Target, acetylglutamate kinase from Eubacteriales (possibly a single domain): MEVFELAEQEGSDRLTYGQMNLINTLRKLWMELAMWRRAFLVSYAANFGDIELVADRLYQAPTNLGNVLEVFFGFQIARKVENLIREQIITGIQILTAEGQGDREAVDAGIVRLYRNGDQIAAYLAEINPYWSEEEWKRLLYEYYETTIREMVMVLAGRYADDIALYENLQDQALNIADYMAKGMIEFFKG

Starting binder, a 125-residue nanobody: QVQLVESGGGSVQAGGSLRLSCAASGYTDSIKRRGWFRQAPGKEREGVAALLIRFGVTYYADSVKGRFTVSLDNAKNTVYLQMNSLKPEDTALYYCAASTRSFIDFLKASEYAYWGQGTQVTVSA

Predicted starting complex, target first:
């Protein structure tokens, strides 16, 4: 579990209650982003009746992450990060719907925009916190993006065993992102 | 109540271009999708293009894909249909439409609650 690794990396015998709450909150929020994206993917692929409500909920998912960041970094920084992550969600929906339409040019263009958005997220997070590396954020986000794209392809191709395995990987990747975010925040705001 | 007003129709030779506009007015907060439809004489109305407002997703009928582009100016509450490489088969009365639903049956007319009066597009050989 990443909680124990974070404590060891900080040279502390244990985390404070507040640090544990931050880790748990960020893990929940990044997992919710992954989970609602998966729910949209499945609802889209199956033409399931909840798709409008799932899309609405997915669109709102970055809001709570923004609220957490606002406590630590203030309104302007939090809103910027929230908006960059919302752009990630919008781009993902554009890629999925283009793939469902068989529009290869739109899929390719969307993937370029997705990685460019990842570059923007990584650069901005590294700018605001010296304990966040731009290179590490890129590595984490690129891994996550690649897995979401492969999962989408498997779902639409009906290769369900493969899609489930990719979604299991995506969950771990979301938790790794959350743990890295939490680690840098704990380092930045400790004493 | 939502009102839709099309403009930009006209006559053009094959290979030419036209840009249609559709301004929306009234209470538009519930509108999630804008669409373009067309109807040639003696034929059923067919979907041409759709755009999801929040997500910027676009969808096109196979017959116009690569030639037509739909876009939105949110500030003017106006959607556009850029029609390039026009063919005589594109001759029709073009309607804009609006829907309170986003993802289901993008080009099916029964999914759209609000309609404009139409603007004529004529493409000569």
């Amino acid at each position: 579990m990443e909680v124990f690794e974070l404590a060891e990396q900080e040279g502390s015998d244990r985390l404070t209650y507040g640090q544990m709450n931050l880790i748990n909150t960020l893990r929940k929020l990044w997992m919710e982003l992954a989970m609602w994206r998966r729910a949209f993917l499945v609802s889209y692929a199956a033409n399931f009746g909840d798709i409008e409500l799932v899309a609405d909920r997915l669109y709102q998912a970055p809001t709570n992450l923004g609220n957490v960041l606002e406590v630590f970094f203030g309104f302007q920084i939090a809103r910027k990060v929230e908006n960059l992550i919302r752009e990630q969600i919008i781009t993902g929906i554009q890629i999925l719907t283009a793939e469902g339409q068989g529009d290869r040019e739109a899929v390719d263009a969307g993937i370029v925009r997705l990685y460019r958005n990842g570059d923007q997220i990584a650069a901005y997070l590294a700018e605001i916190n010296p304990y966040w590396s731009e290179e590490e954020w890129k590595r984490l986000l690129y891994e996550y993006y690649e897995t979401t794209i492969r999962e989408m392809v498997m779902v639409l191709a009906g290769r369900y065993a493969d899609d489930i395995a990719l979604y299991e990987n995506l969950q771990d990747q979301a938790l790794n992102i959350a743990d890295y975010m939490a680690k840098g925040m704990i380092e930045f705001f400790k004493g | 109540q939502v009102q839709l007003v099309e403009s930009g129709g006209g006559s053009v030779q094959a290979g030419g271009s036209l840009r249609l506009s559709c301004a929306a007015s009234g209470y538009t907060d519930s509108i999630k999708r804008r669409g373009w439809f067309r109807q040639a004489p003696g034929k059923e109305r067919e979907g041409v293009a759709a755009l999801l407002i929040r997500f910027g997703v676009t969808y096109y009928a196979d017959s116009v894909k690569g030639r037509f582009t739909v876009s939105l100016d949110n500030a003017k509450n106006t959607v556009y249909l850029q029609m390039n490489s026009l063919k005589p088969e594109d001759t029709a009365l073009y309607y804009c439409a609006a829907s309170t639903r986003s993802f289901i049956d993008f080009l099916k007319a029964s999914e759209y609650a609000y309609w404009g009066q139409g603007t004529q597009v004529t493409v000569s050989a």

The site lay on the target's helices, where hydrophobic Phe40, Ile51, Ala55, Tyr59 and Ile93 sat alongside acidic Glu52 and Asp56 and polar Gln94, Thr97 and Gln101. The nanobody reached it through Lys32 in CDR1, Arg54, Phe55, Val57 and Tyr59 in CDR2, and Ser102 and Phe103 in CDR3. Numbering is sequential along each chain rather than by an antibody scheme, and all mutations are in the binder. Every structure and binding outcome here is a computer prediction, not a measurement.

The first design changed Arg54 to Val, Phe55 to Tyr and Gly56 to Leu. Arg54 had formed a salt bridge with target Asp56 and leaned on target Tyr59. Phe55 had rested against the target's Ala55, Tyr59 and Ile93, its backbone hydrogen-bonded to target Gln94, which Gly56 grazed. The resulting complex was predicted to be looser than the starting one. Tyr55 and Leu56 kept the old contacts, while Val54 kept the packing but lost the salt bridge. That loss may have mattered here, as may adding a hydroxyl near a greasy surface.

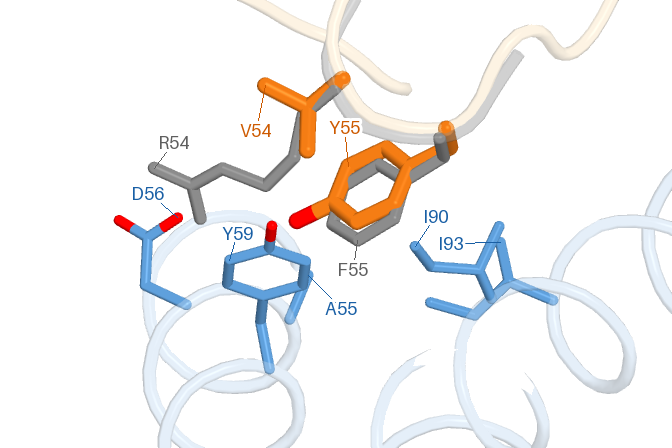
Phe55 to Tyr and Arg54 to Val near target Ala55, Asp56, Tyr59 and Ile93, with old side chains gray, new ones orange and target residues blue. Only one of the repeated predictions is pictured each time, with dashes for its possible hydrogen bonds; the discussion ignores those that don't recur across predictions.

The next design combined Arg54 to Gln, Gly56 to Gln and Phe103 to Tyr. Phe103 had nestled among target Phe40, Ile51, Ala55 and Ile93, with a backbone hydrogen bond to target Glu52. In the prediction, this variant engaged the target much less strongly than the starting binder. No reliable pose emerged, so new contacts were unknown, but the hydrophobic pocket may have had no place for a hydroxyl.

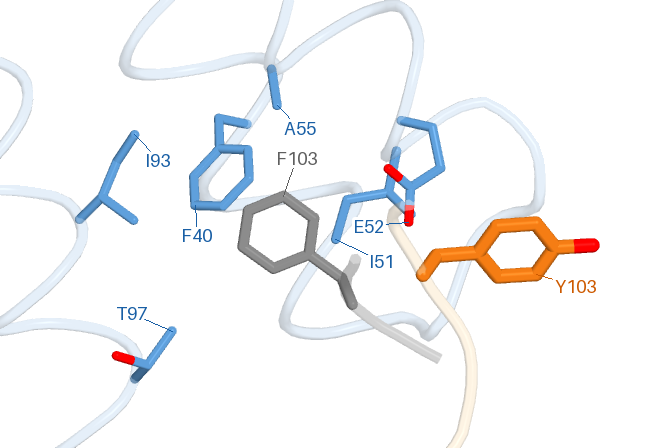
Phe103 to Tyr, overlaid on the earlier pose, with target Phe40, Ile51, Ala55 and Ile93.

Leu52 to Ile was paired with Gly56 to Arg. Leu52 had made no lasting contact with the target, and Gly56 had only brushed target Gln94. The binder ended up with far worse predicted binding and no dependable placement. The old contacts did not explain this.

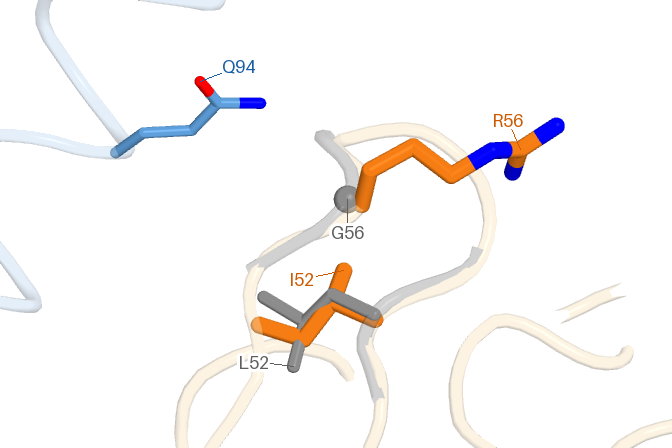
Gly56 to Arg and Leu52 to Ile, overlaid on the earlier pose, with target Gln94.

Another design carried Thr58 to Tyr, Ser102 to Arg and Phe103 to Asn. Thr58 had skimmed target Gln101, Ser102 had hydrogen-bonded to target Glu52 through both backbone and side chain, and Phe103 had filled the pocket. Our model suggested that these mutations greatly hindered recognition of the target, leaving the pose uncertain. Small, polar Asn was probably a poor substitute for the ring, and Arg may have been too bulky at 102.

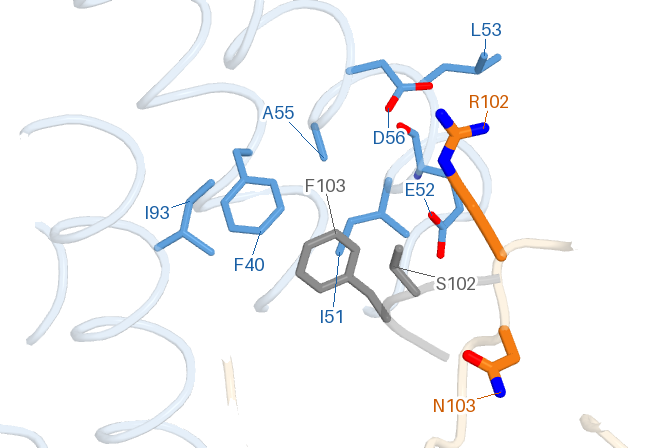
Phe103 to Asn and Ser102 to Arg, overlaid on the earlier pose, with target Phe40, Ile51, Glu52 and Asp56.

Leu52 to Ile, away from any stable contact, was then tried with Ser102 to Ala, beside target Glu52. This complex was likely tighter than the starting one, according to the model. Ile52 still had no regular partner, and Ala102 kept only the backbone hydrogen bond to Glu52. The serine hydroxyl thus seemed dispensable, though the contacts did not account for the gain. This became the best design so far, and both mutations were carried forward.

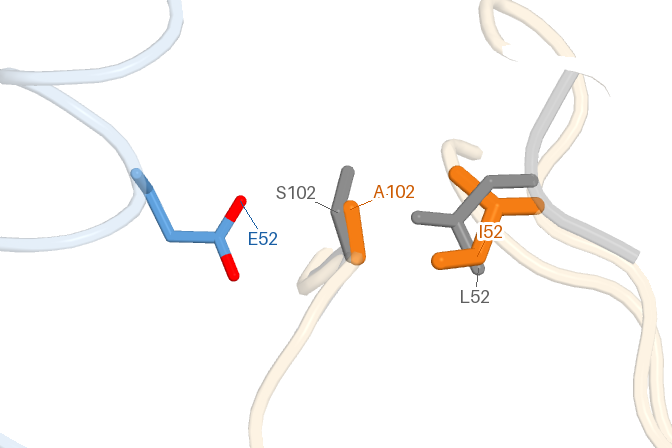
Ser102 to Ala and Leu52 to Ile, with target Glu52.

On that background came Val57 to Ile, Thr58 to Lys and Ile104 to Val. Val57 had lain against target Gln94 and Thr97, Thr58 at the edge of target Gln101, and Ile104 against target Ile51. The variant was computed to engage the target much less strongly than the best design so far, and it found no convincing pose. Adding a carbon at 57 and removing one at 104 may have spoiled a close fit.

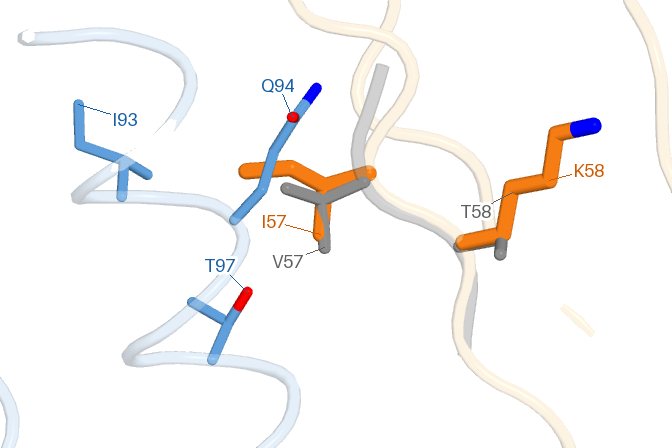
Val57 to Ile and Thr58 to Lys, overlaid on the earlier pose, with target Ile93, Gln94 and Thr97.

Phe55 to His, Thr58 to Tyr and Phe103 to Leu followed. The two phenylalanines had covered the hydrophobic surface around target Ala55 and Ile93, while Thr58 had hardly reached target Gln101. Predicted binding ended up far worse, with no trustworthy pose. His is more polar than Phe and Leu is smaller, so either could have covered that surface poorly.

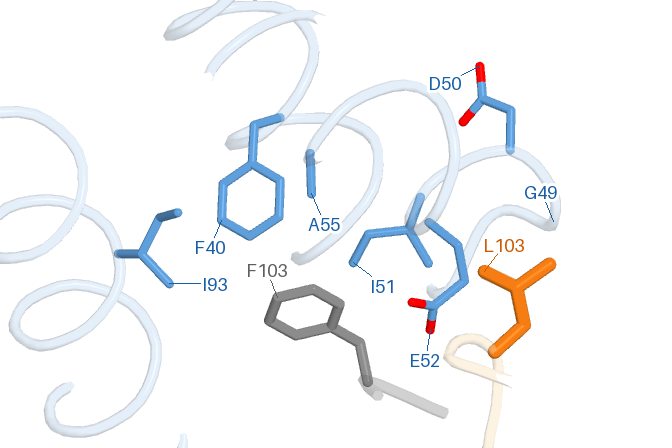
Phe103 to Leu, overlaid on the earlier pose, with target Phe40, Ile51, Ala55 and Ile93.

Arg54 to Thr, Phe55 to Val and Val57 to Thr altered the CDR2 stretch that had contacted the target's Asp56, Tyr59, Ile93 and Thr97. Our model suggested that recognition suffered badly, and it could not place the binder with confidence. Three short, branched side chains probably offered too little packing surface, and may also have reshaped the loop.

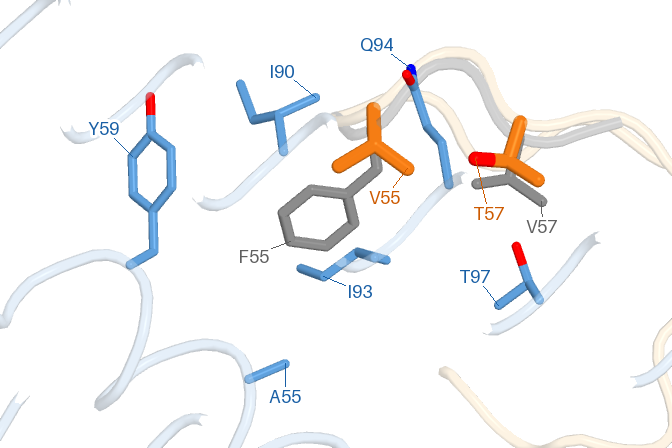
Phe55 to Val and Val57 to Thr, overlaid on the earlier pose, with target Ala55, Tyr59, Ile93 and Thr97.

The next mutations were Phe55 to Met, Tyr59 to Asn and Ile104 to Asn. Phe55 had touched the target's Ala55, Tyr59 and Ile93, binder Tyr59 had leaned on target Gln101, and Ile104 on target Ile51. The modelled complex was looser than with the best design so far. Met55 lost target Ala55, and Asn104 left target Ile51, only grazing target Glu52. Asn59 gained a hydrogen bond to target Gln101 and Lys32 a salt bridge to Glu52, but these apparently did not repay the lost hydrophobic packing.

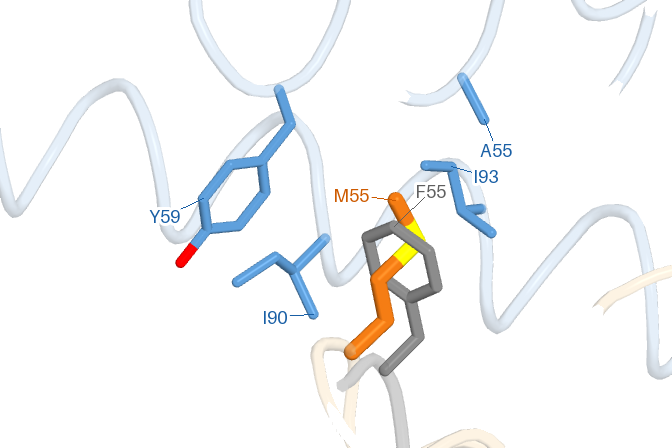
Phe55 to Met, with target Ala55, Tyr59, Ile90 and Ile93.

Val57 to Ile was combined with Thr58 to Val, where the old residues had packed against target Gln94 and Thr97 and brushed target Gln101, respectively. This variant was predicted to engage the target much less strongly, and its pose was unresolved. Ile57 had now featured in two large losses, hinting at limited room there, though the missing Thr58 hydroxyl could also have contributed.

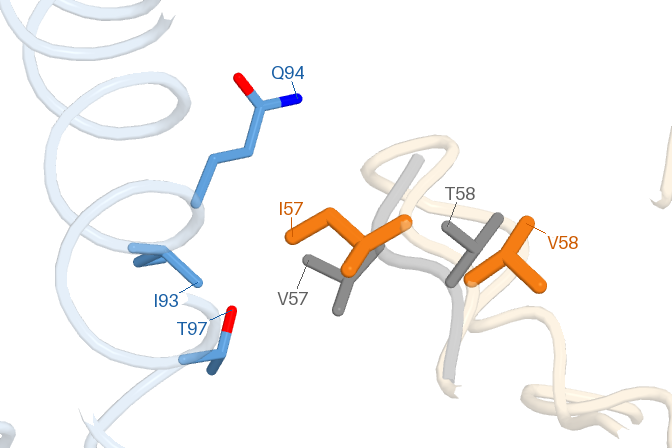
Val57 to Ile and Thr58 to Val, overlaid on the earlier pose, with target Ile93, Gln94 and Thr97.

Lys32 to Arg and Arg33 to Gln in CDR1 were joined by Gly56 to Arg. Lys32 had formed a salt bridge with target Asp56, Arg33 had no consistent partner, and Gly56 had grazed target Gln94. The binder ended up with far better predicted binding. Arg32 packed against target Glu52 and bridged both it and Asp56, as a broad guanidinium group can. Arg56 lay against target Ile90, while Gln33 stayed out of contact. Framework Lys65 gained a hydrogen bond to the backbone of target Gln101, Ala102 packed against Glu52, and Phe103 lost its backbone bond to Glu52.

No single mutation could take the credit. Arg56 had earlier accompanied a large loss, so its effect seemed to depend on context. All three were carried forward as the best design so far.

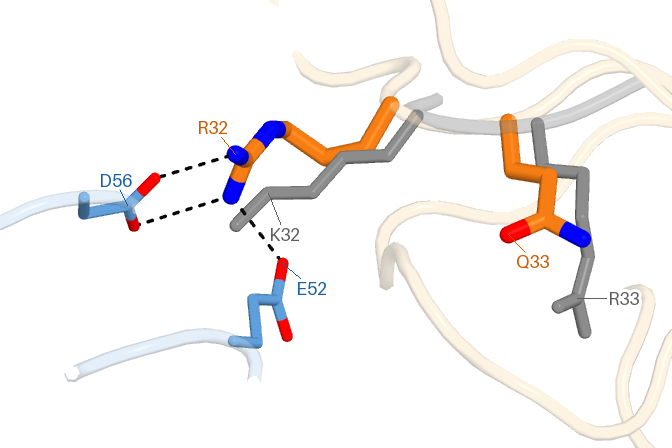
Lys32 to Arg and Arg33 to Gln, with target Glu52 and Asp56.

Arg54 to Lys came with Ala102 to Ser. Arg54 had contacted the target's Asp56 and Tyr59, and Ala102 target Glu52. Our model suggested that these mutations had little effect on recognition. Lys54 kept the salt bridge and packing, and Ser102 traded packing for a side-chain hydrogen bond to Glu52. Both were conservative swaps, but neither was kept.

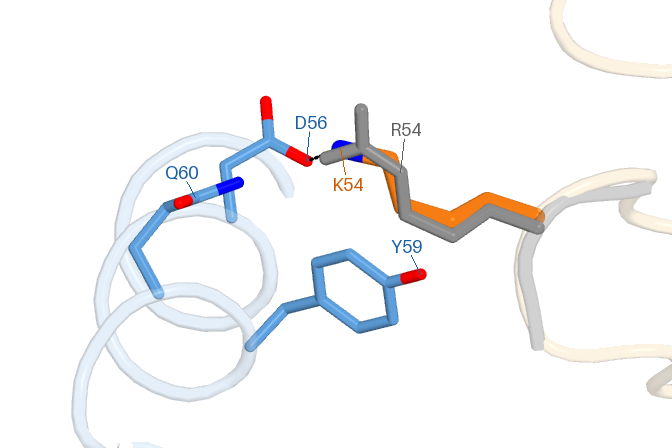
Arg54 to Lys, with target Asp56, Tyr59 and Gln60.

The same positions, facing target Asp56 and Glu52, then took Arg54 to Tyr and Ala102 to Tyr. The complex was expected to be far looser than with the best design so far, and no pose was reliable. A ring at 102, where the backbone closely approached Glu52, probably lacked room, although Tyr54 may have shared the blame.

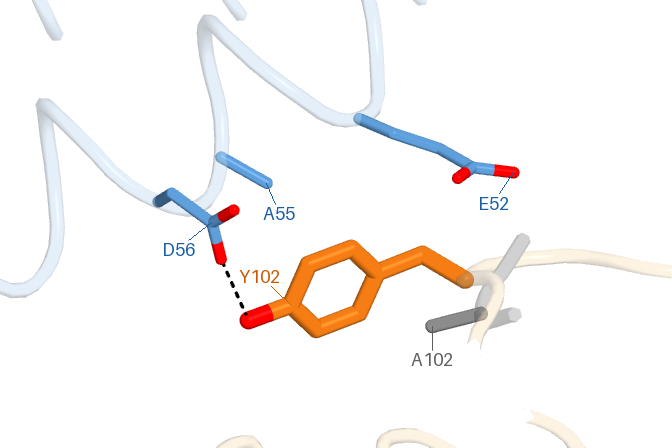
Ala102 to Tyr, with target Glu52, Ala55 and Asp56.

Another design made Arg54 to Gln, Thr100 to Ser and Phe103 to Gln. Arg54 had paired with target Asp56, Thr100 had skimmed target Glu52, and Phe103 had sat against target Phe40, Ile51 and Ala55. The variant engaged the target much less strongly in the model, without a clear pose. Putting an amide in the hydrophobic pocket was a plausible cause.

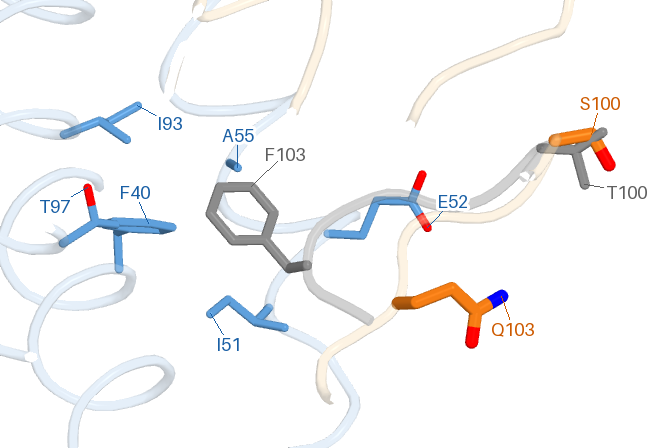
Phe103 to Gln and Thr100 to Ser, overlaid on the earlier pose, with target Phe40, Ile51, Glu52 and Ala55.

Arg54 to Asn, Phe55 to Val and Tyr59 to Gln replaced residues that had met target Asp56, the hydrophobic patch at target Ile93, and target Gln101, respectively. Computed binding ended up far worse, with the binder's position in doubt. Removing two aromatic rings probably stripped away much of CDR2's packing.

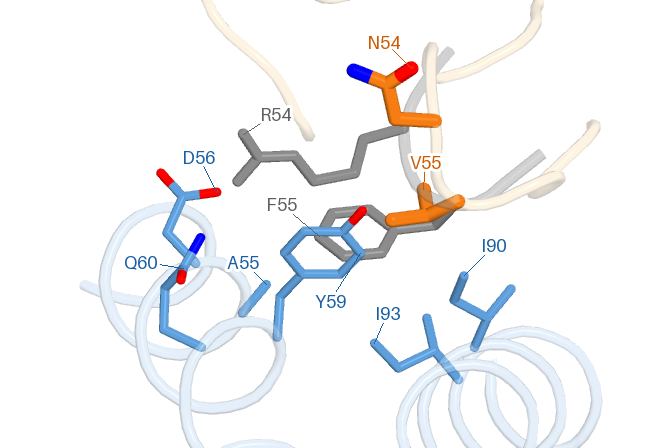
Phe55 to Val and Arg54 to Asn, overlaid on the earlier pose, with target Ala55, Asp56, Tyr59 and Ile93.

Arg54 to Glu was tried with Thr58 to Lys and Thr100 to Lys. Arg54 had bridged to target Asp56, the Thr58 backbone had hydrogen-bonded to target Gln101, and Thr100 had brushed target Glu52. Our model suggested that recognition was about unchanged, and the mutations were not kept. Both lysines retained the old contacts, but Glu54 put a like charge beside Asp56, and Val57 lost its packing against target Gln94. The contacts did not explain this tolerance. Perhaps Arg32 satisfied Asp56 well enough, or the added lysines offset the new negative charge.

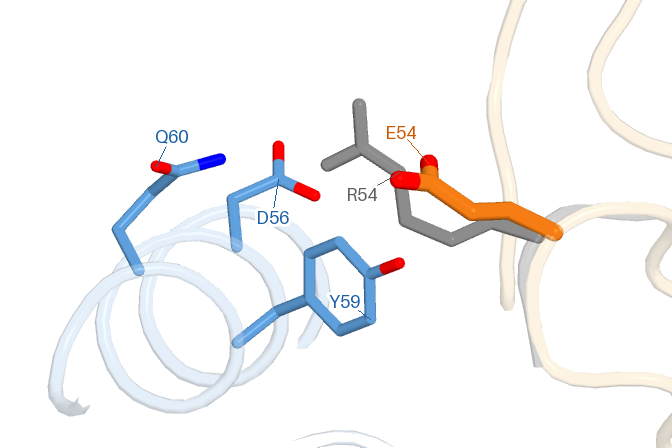
Arg54 to Glu, with target Asp56, Tyr59 and Gln60.

The best design overall carried Lys32 to Arg, Arg33 to Gln, Leu52 to Ile, Gly56 to Arg and Ser102 to Ala. It was predicted to bind far better than the starting nanobody, with a confidently modelled interface.

Final sequence: QVQLVESGGGSVQAGGSLRLSCAASGYTDSIRQRGWFRQAPGKEREGVAALIIRFRVTYYADSVKGRFTVSLDNAKNTVYLQMNSLKPEDTALYYCAASTRAFIDFLKASEYAYWGQGTQVTVSA

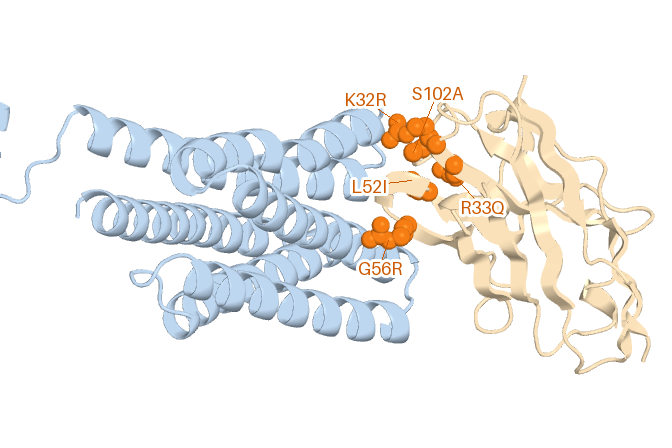
The final complex, with the target pale blue, the binder pale orange and side chains that differ from the start as orange spheres.

The predictions favored a hydrophobic core of binder Phe55, against the target's Ala55, Tyr59 and Ile93, and binder Phe103, against target Phe40, Ile51 and Ala55. Around it they favored Val57 on target Gln94 and Thr97, binder Tyr59 on target Gln101, and Ile104. Every design that replaced one of these fared worse, though always alongside other mutations.

At the acidic edge, they favored binder Arg32 spanning target Glu52 and Asp56, in a design that also placed Arg56 against target Ile90. Binder position 102 suited a small residue, Ala or Ser, whose backbone could bond to target Glu52. Position 54 accepted the long, charged Arg, Lys and even Glu, so its salt bridge appeared optional in a design that already had Arg32. The changes to avoid, on these predictions, were smaller or more polar residues at binder 55 and 103, bulk at 102, and even modest changes to Val57.